Mutating a nanobody against a rifampin ADP-ribosyltransferase domain-containing protein

The target is a rifampin ADP-ribosyltransferase domain-containing protein: MSTADKPKSYTFTAQTYGENGGYVEKTFTVEGPLYHGGGRRLREGAQLTAGRRTNPWGDEGPRSRYVHFTTRLDVAAAYARQSGGHVYVVEPTGDFTIGYSGEEYKSVHPLTVVRRLAPADWQ

The starting nanobody, numbered sequentially rather than by an antibody scheme: QVQLQESGGGLVMTGGSLRLSCAVSGRIDDNYLIAWFRQAPGKEREFVSGMRWGDGNTYSADSVKDRFTISRDKTKNTVYLQMNSLKPEDTAVYYCAAVRVPGNLVMKDDEDYLYWGQGTQVTVSS

Here is the predicted structure of the unmutated complex.
């Protein structure tokens, strides 16, 4: 009852510095909403799987085994603008971790599309 | 923009040593990770050793951590990989890579790195 208005929290693991030149795995939390910006038109409930990433600055992104998402609406919007696409609220269906820049998340598991944002909410 | 240029590769005998350099052009801040990857013929690119530019904290793959040491010289904007006790299985193209990651995170996946050098060949002969 006290959490009715709180954003949903998600846990993930990522690696941090350990002792003596090593590294250790730690658990982190991140609060939603989670966004994906991309070119494909997707229906509510659709599964979003891995594909090529498009760099929002015009460069072709690397090949990837991951789907990507972010808590930052402005980042997702940049990807959507680059591809002439849409911004979606998404849910991970399995484990995920933090990716490059420390601001994007990645998973080998599909994302479930919760809803598409109206253009006025992200453009 | 960050640009990376590797140098120092070559042919060396088993048991020998080699020092690779990665010259960094452009501005990097204390939150950059700079890492070495390598790729042998027919194999996937693999992580070797990395460090945080600001505090110099390092992390290395278990297979090399007793033989390879990563370091940097901030005045020359250069990262080094000192490779000792080289073995034929160390033969590969070595790449320098960089990405900005705040906090105490480490990154060992090549998909996590944004900037890449062209690579330098290391060949260890019997």
């Amino acid at each position: 009852m006290s959490t009715a208005d709180k954003p949903k929290s998600y846990t993930f693991t990522a690696q941090t510095y350990g002792e003596n030149g090593g590294y250790v795995e730690k658990t982190f939390t991140v609060e939603g909403p989670l966004y994906h910006g991309g070119g494909r038109r997707l229906r509510e409930g659709a599964q979003l799987t891995a594909g090529r990433r498009t760099n929002p600055w015009g460069d072709e992104g690397p090949r990837s085994r991951y789907v990507h998402f972010t808590t930052r609406l402005d980042v997702a919007a940049a990807y959507a603008r680059q591809s002439g696409g849409h911004v979606y609220v998404v849910e991970p269906t399995g484990d995920f971790t933090i990716g490059y820049s420390g601001e994007e998340y990645k998973s080998v598991h599909p994302l479930t599309v919760v809803r598409r944002l109206a253009p006025a909410d992200w453009q | 923009q960050v640009q990376l240029q590797e140098s120092g590769g070559g042919l060396v005998m088993t048991g020998g040593s080699l020092r690779l350099s990665c010259a960094v052009s452009g501005r990097i801040d204390d939150n950059y990770l700079i890492a070495w990857f390598r790729q042998a013929p027919g194999k996937e690119r693999e992580f070797v050793s990395g460090m945080r530019w600001g505090d110099g904290n390092t992390y290395s793959a278990d297979s090399v951590k007793d033989r390879f040491t990563i370091s940097r010289d901030k005045t020359k904007n250069t990262v080094y990989l000192q490779m000792n006790s080289l073995k034929p299985e160390d033969t590969a193209v070595y790449y320098c890579a960089a990405v900005r990651v705040p906090g105490n995170l480490v990154m060992k996946d090549d998909e996590d790195y944004l900037y890449w050098g062209q690579g330098t060949q290391v060949t260890v002969s019997s």

All structures and changes in binding here are computed predictions, not laboratory measurements.

1. What do the binder mutations N57Y and D112N do to the strength of the complex? They are predicted to weaken it. In CDR2, Y57 reaches target G21 but gives up a backbone hydrogen bond to target Y17. In CDR3, N112 trades a salt bridge with target K106 for hydrogen bonds to that lysine and the nearby backbone, perhaps a poor substitute for paired charges.

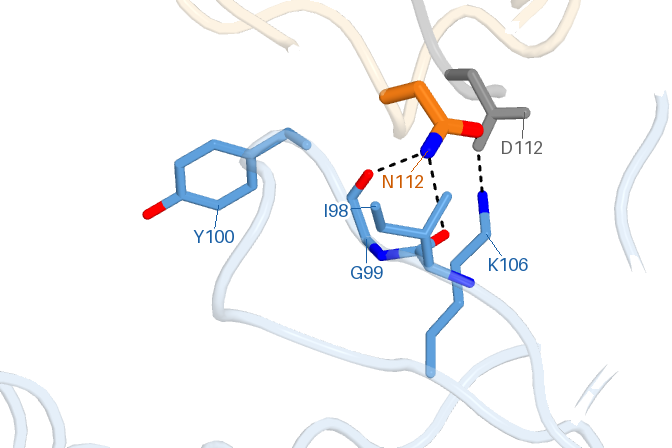
D112N is shown with target I98, G99, Y100 and K106, with the old side chain gray, the new one orange and the target blue. Here and below, any dashes link polar atoms that lie close in one sampled model; the text follows the consensus of the predictions, so the two can differ.

2. What do L105Q and D109G do to binding? They weaken predicted binding sharply, leaving no reliable pose. In the baseline's CDR3, L105 rests against target I98, while D109 hydrogen-bonds to target Y66 and pairs with target K106. Making the first polar or removing the second's charge could each be costly.

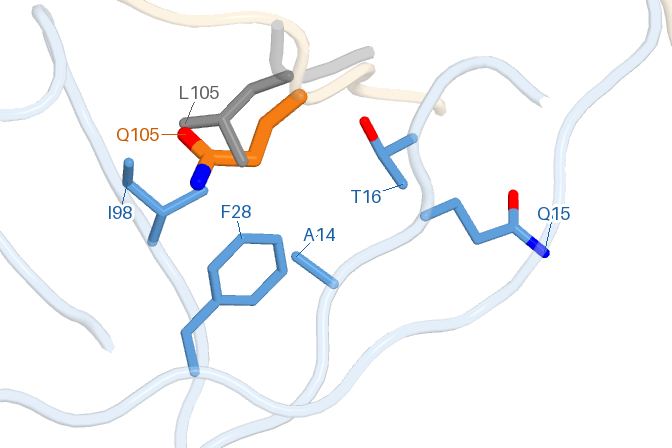
L105Q is shown among target A14, Q15, T16, F28 and I98.

3. Would you keep the N57E and D112P variant or drop it? Drop it; modelled binding suffers badly, and the binder's placement becomes uncertain. Glutamate puts a charge where N57 lies against target Y17. Proline removes the acid facing target K106 and may also distort CDR3.

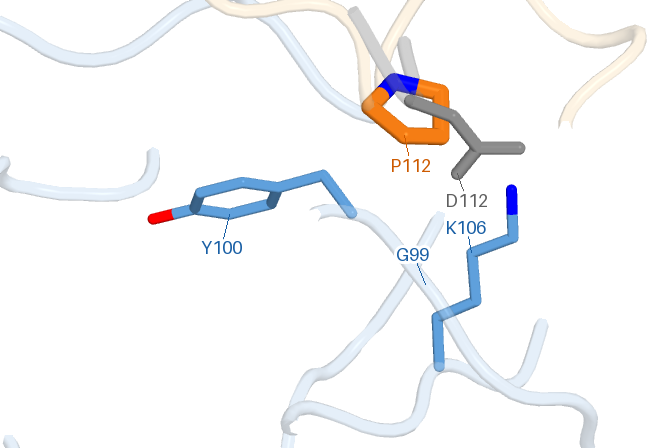
D112P, laid onto the baseline's pose, appears with target G99, Y100 and K106.

4. What do L33F and K108L do to the strength of the complex? They weaken it greatly in the prediction. L33 in CDR1 only grazes target Y17, while K108 in CDR3 lies against target Y23 and hydrogen-bonds to it. Leucine cannot make that bond, and phenylalanine may crowd its neighbours, but without a dependable pose the cause stays open.

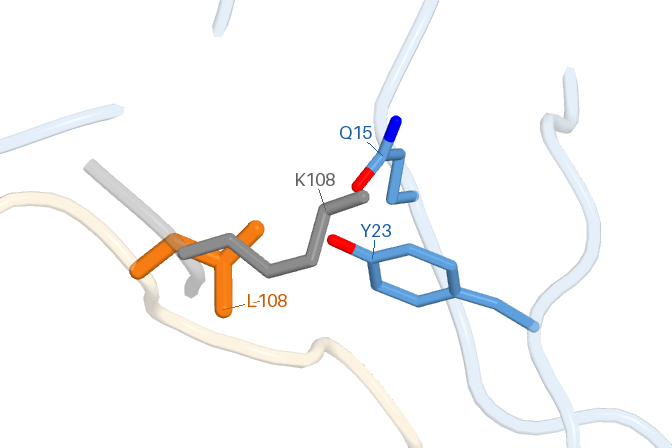
K108L is shown beside target Q15 and Y23.

5. What do Y59W and D112S do to binding? Computed binding falls steeply. The larger ring at CDR2 position 59 moves from target Y17 to Y23, and S112 offers target K106 a hydrogen bond in place of a salt bridge. Binder R52 and K108 also lose their hydrogen bonds to those tyrosines, suggesting a wider disturbance.

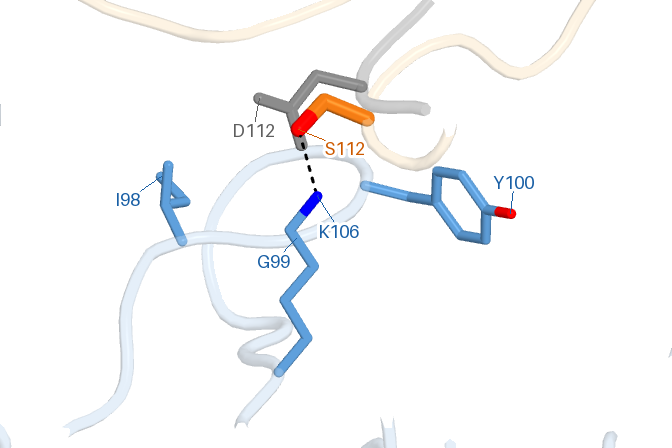
D112S is shown with target I98, G99, Y100 and K106.

6. Would you keep the V99R and E111V variant? No; expected binding is far worse, with no convincing pose. In the baseline's CDR3, V99 touches target Y100, and E111 hydrogen-bonds to target S64 while lying against target Y66. A charge at the hydrophobic contact and a hydrophobic group at the polar one may both be mismatches.

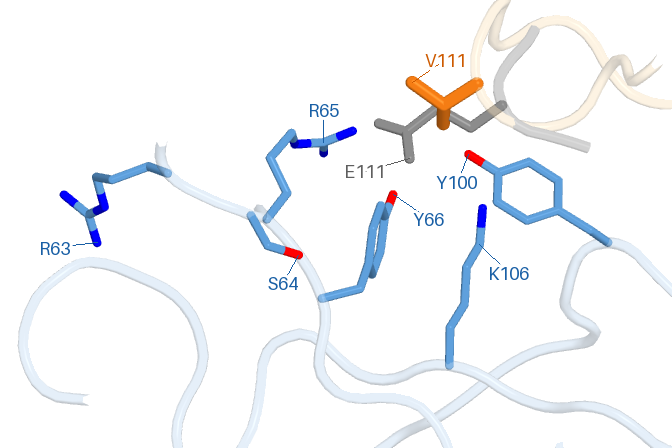
E111V is shown with target R63 to Y66, Y100 and K106.

7. What do I28T and V106I do to the strength of the complex? Nothing notable is predicted, so the baseline stays. Position 28 in CDR1 makes no lasting target contact either way. In CDR3, I106 retains valine's backbone bond with target Q15 and its packing along Q15 to Y17. It also reaches target Y23, while binder V101 slips off target S101.

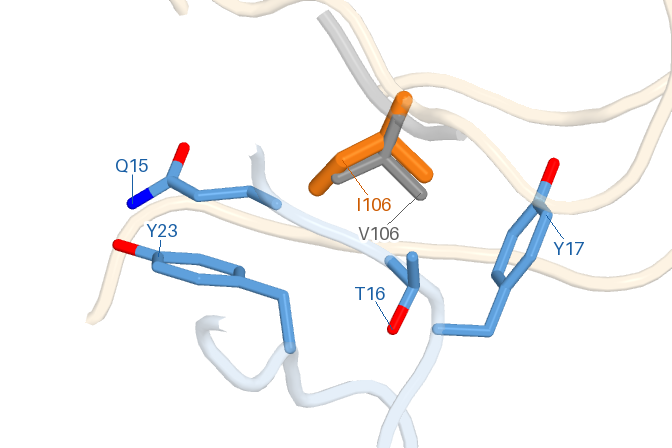
V106I is shown against target Q15, T16, Y17 and Y23.

8. What do R52Q and D109T do to binding? They greatly weaken it in the model, and no trustworthy pose emerges. R52 in CDR2 originally packs against target Y17 and shares a backbone hydrogen bond with it. Shorter glutamine may fit less well there, and neutral T109 cannot form a salt bridge with target K106.

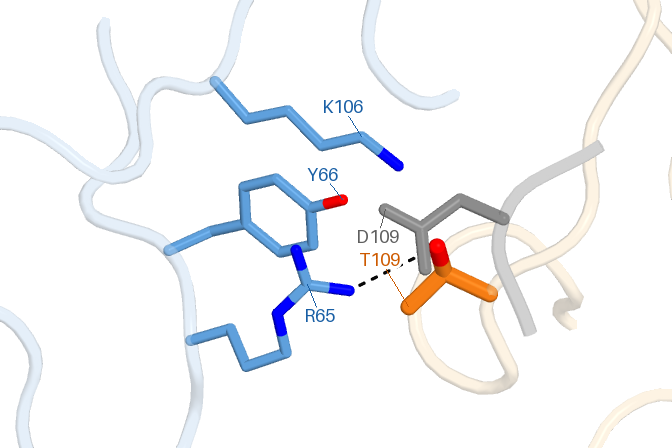
D109T is shown beside target R65, Y66 and K106.

9. Would you keep the M51F and D109I variant or drop it? Drop it; predicted binding suffers severely, and the pose is unresolved. M51 in CDR2 only brushes target Y17, though a ring there might disturb the nanobody's own packing. Isoleucine's side chain can reproduce neither of D109's polar links to target Y66 and K106.

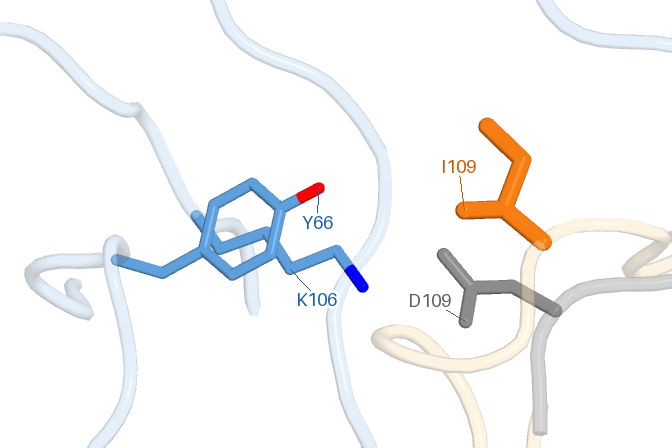
D109I is shown with target Y66 and K106.

10. What do N104G and V106I do to the strength of the complex? They weaken the modelled complex. Both CDR3 positions keep their backbone bonds, to target Y17 and Q15 respectively, but neither still packs against Y17, and I106 exchanges target T16 for Y23. Since V106I is tolerated in variant 7, losing the side chain at 104 is the likelier cause.

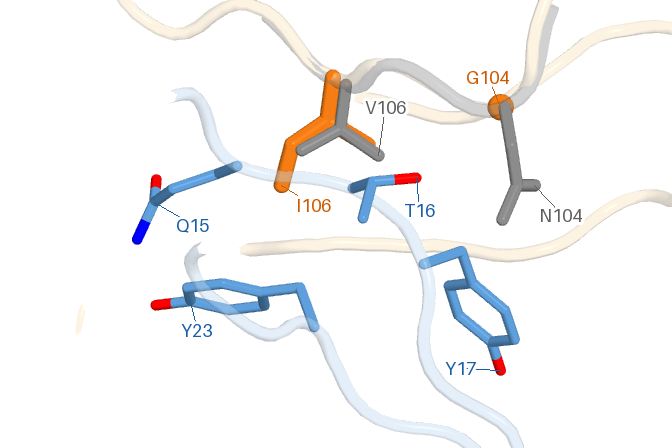
V106I and N104G are shown with target Q15, T16, Y17 and Y23.

11. What do P102V and M107F do to binding? They strengthen predicted binding, and this variant becomes the baseline. In CDR3, P102 hardly meets target S101, whereas V102 packs against it and forms a backbone hydrogen bond with target Y100, plausibly because valine has the amide hydrogen proline lacks. F107 keeps methionine's contact with target G99 and adds aromatic Y100. These gains appear to outweigh binder D109's lost salt bridge with target K106.

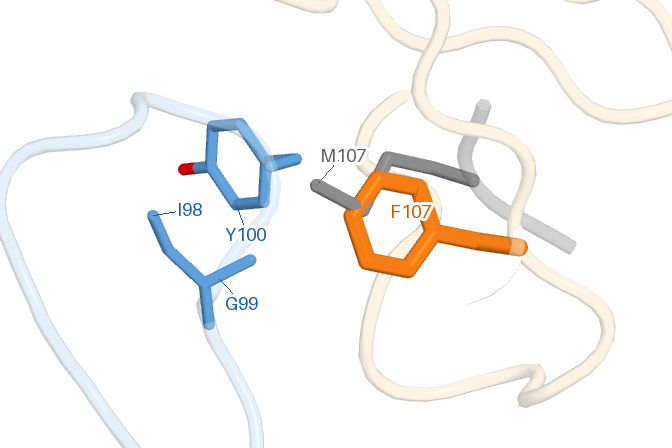
M107F is shown beside target I98, G99 and Y100.

12. Would you keep the L105M and E111I variant? No; computed binding is much poorer, and the binder finds no reliable placement. In the new baseline, E111 forms salt bridges with target R53 and R65 and a hydrogen bond to target S64. Isoleucine's hydrocarbon side chain cannot sustain that network, which probably matters more than exchanging L105 for another hydrophobic residue near target I98.

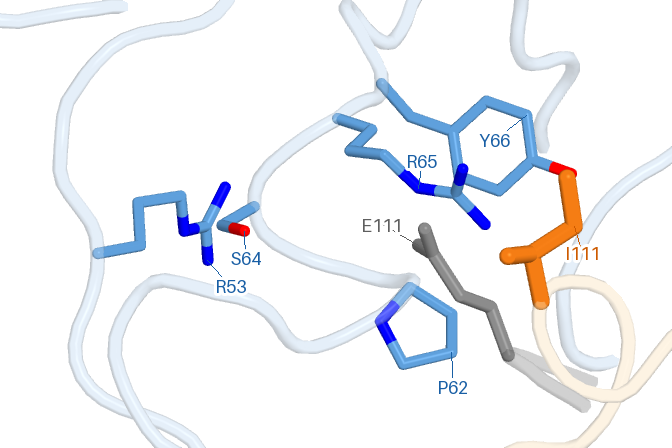
E111I is shown among target R53, P62, S64, R65 and Y66.

13. What do N104M and L114F do to the strength of the complex? They are predicted to weaken it greatly. M104 preserves the backbone bond and packing with target Y17. At the end of CDR3, L114 skims target Y100, whereas F114 lies against target N55 and D59. Binder V102 loses its backbone bond with target Y100, hinting that the loop shifts.

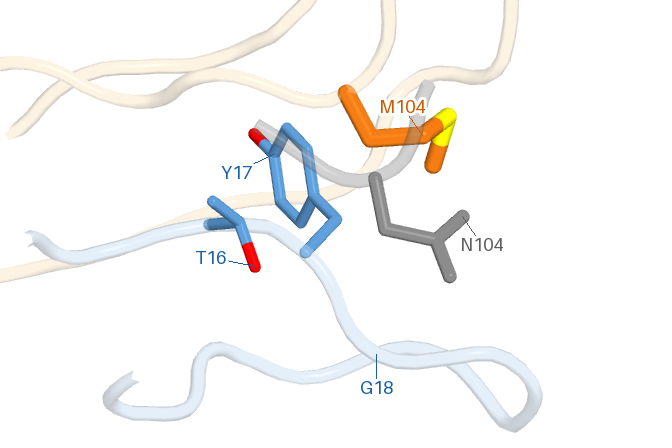
N104M is shown with target T16, Y17 and G18.

14. What do L33D and D55R do to binding? They strengthen it in the model, and both join the baseline. Where L33 has no steady target contact, D33 hydrogen-bonds to target Y17, whose hydroxyl suits a carboxylate. Binder K108 gains a hydrogen bond to target Q15, while binder E111 loses a backbone bond to target R53. Position 55 in CDR2 has no steady partner before or after, so contacts leave its role unexplained.

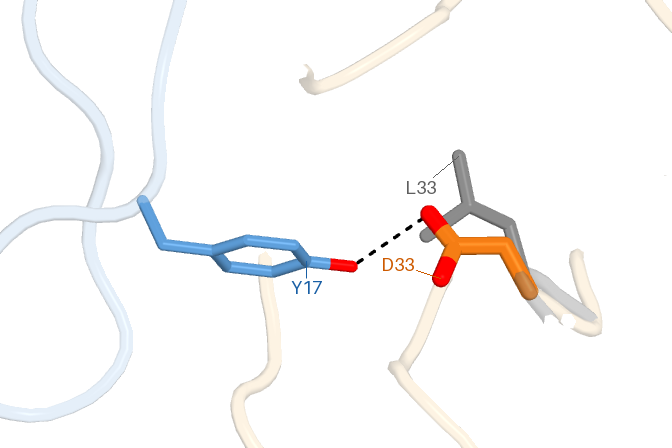
L33D is shown beside target Y17.

15. Would you keep the G103P and K108I variant or drop it? Keep it as the baseline; predicted binding improves. Unlike glycine, P103 settles against target Y100 and G102, and it may stiffen CDR3. I108 packs against target Q15 and Y23 in place of lysine's hydrogen bonds. Binder F47 and L105 gain contacts with target Y23 and F28 respectively, although binder D33 and R52 lose their bonds to target Y17. The contrast with K108L in variant 4 could reflect side-chain shape or the accompanying mutations.

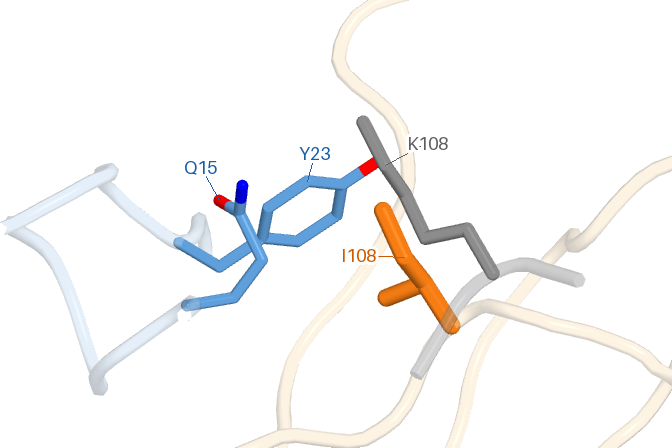
K108I is shown with target Q15 and Y23.

The best design carries L33D, D55R, P102V, G103P, M107F and K108I, and is predicted to bind far better than the start: QVQLQESGGGLVMTGGSLRLSCAVSGRIDDNYDIAWFRQAPGKEREFVSGMRWGRGNTYSADSVKDRFTISRDKTKNTVYLQMNSLKPEDTAVYYCAAVRVVPNLVFIDDEDYLYWGQGTQVTVSS

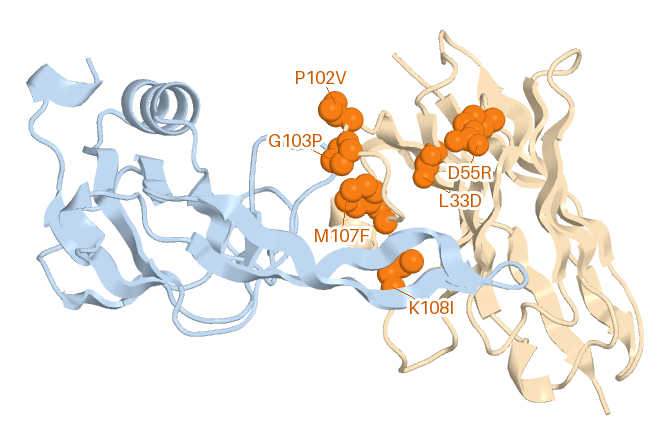
The final complex shows the target in pale blue, the binder in pale orange and the mutated side chains as orange spheres.

What does this target want from a binder? The predictions favor backbone hydrogen bonds from binder 102 to target Y100, binder 106 to target Q15, and framework S60 to target G21. Around these they favor hydrophobic packing: binder V99, P103, F107 and L114 against target Y100, and binder Y59, V106 and I108 across the target's Q15, Y17 and Y23 patch. They also favor acids at binder 109, 111 and 112, facing target R65 and K106.

The predictions argue against removing those acids, since every variant lacking one fares worse, and they caution against replacing binder R52, N57, Y59, N104 or L105. All mutations come in pairs, so each position's individual contribution remains an inference.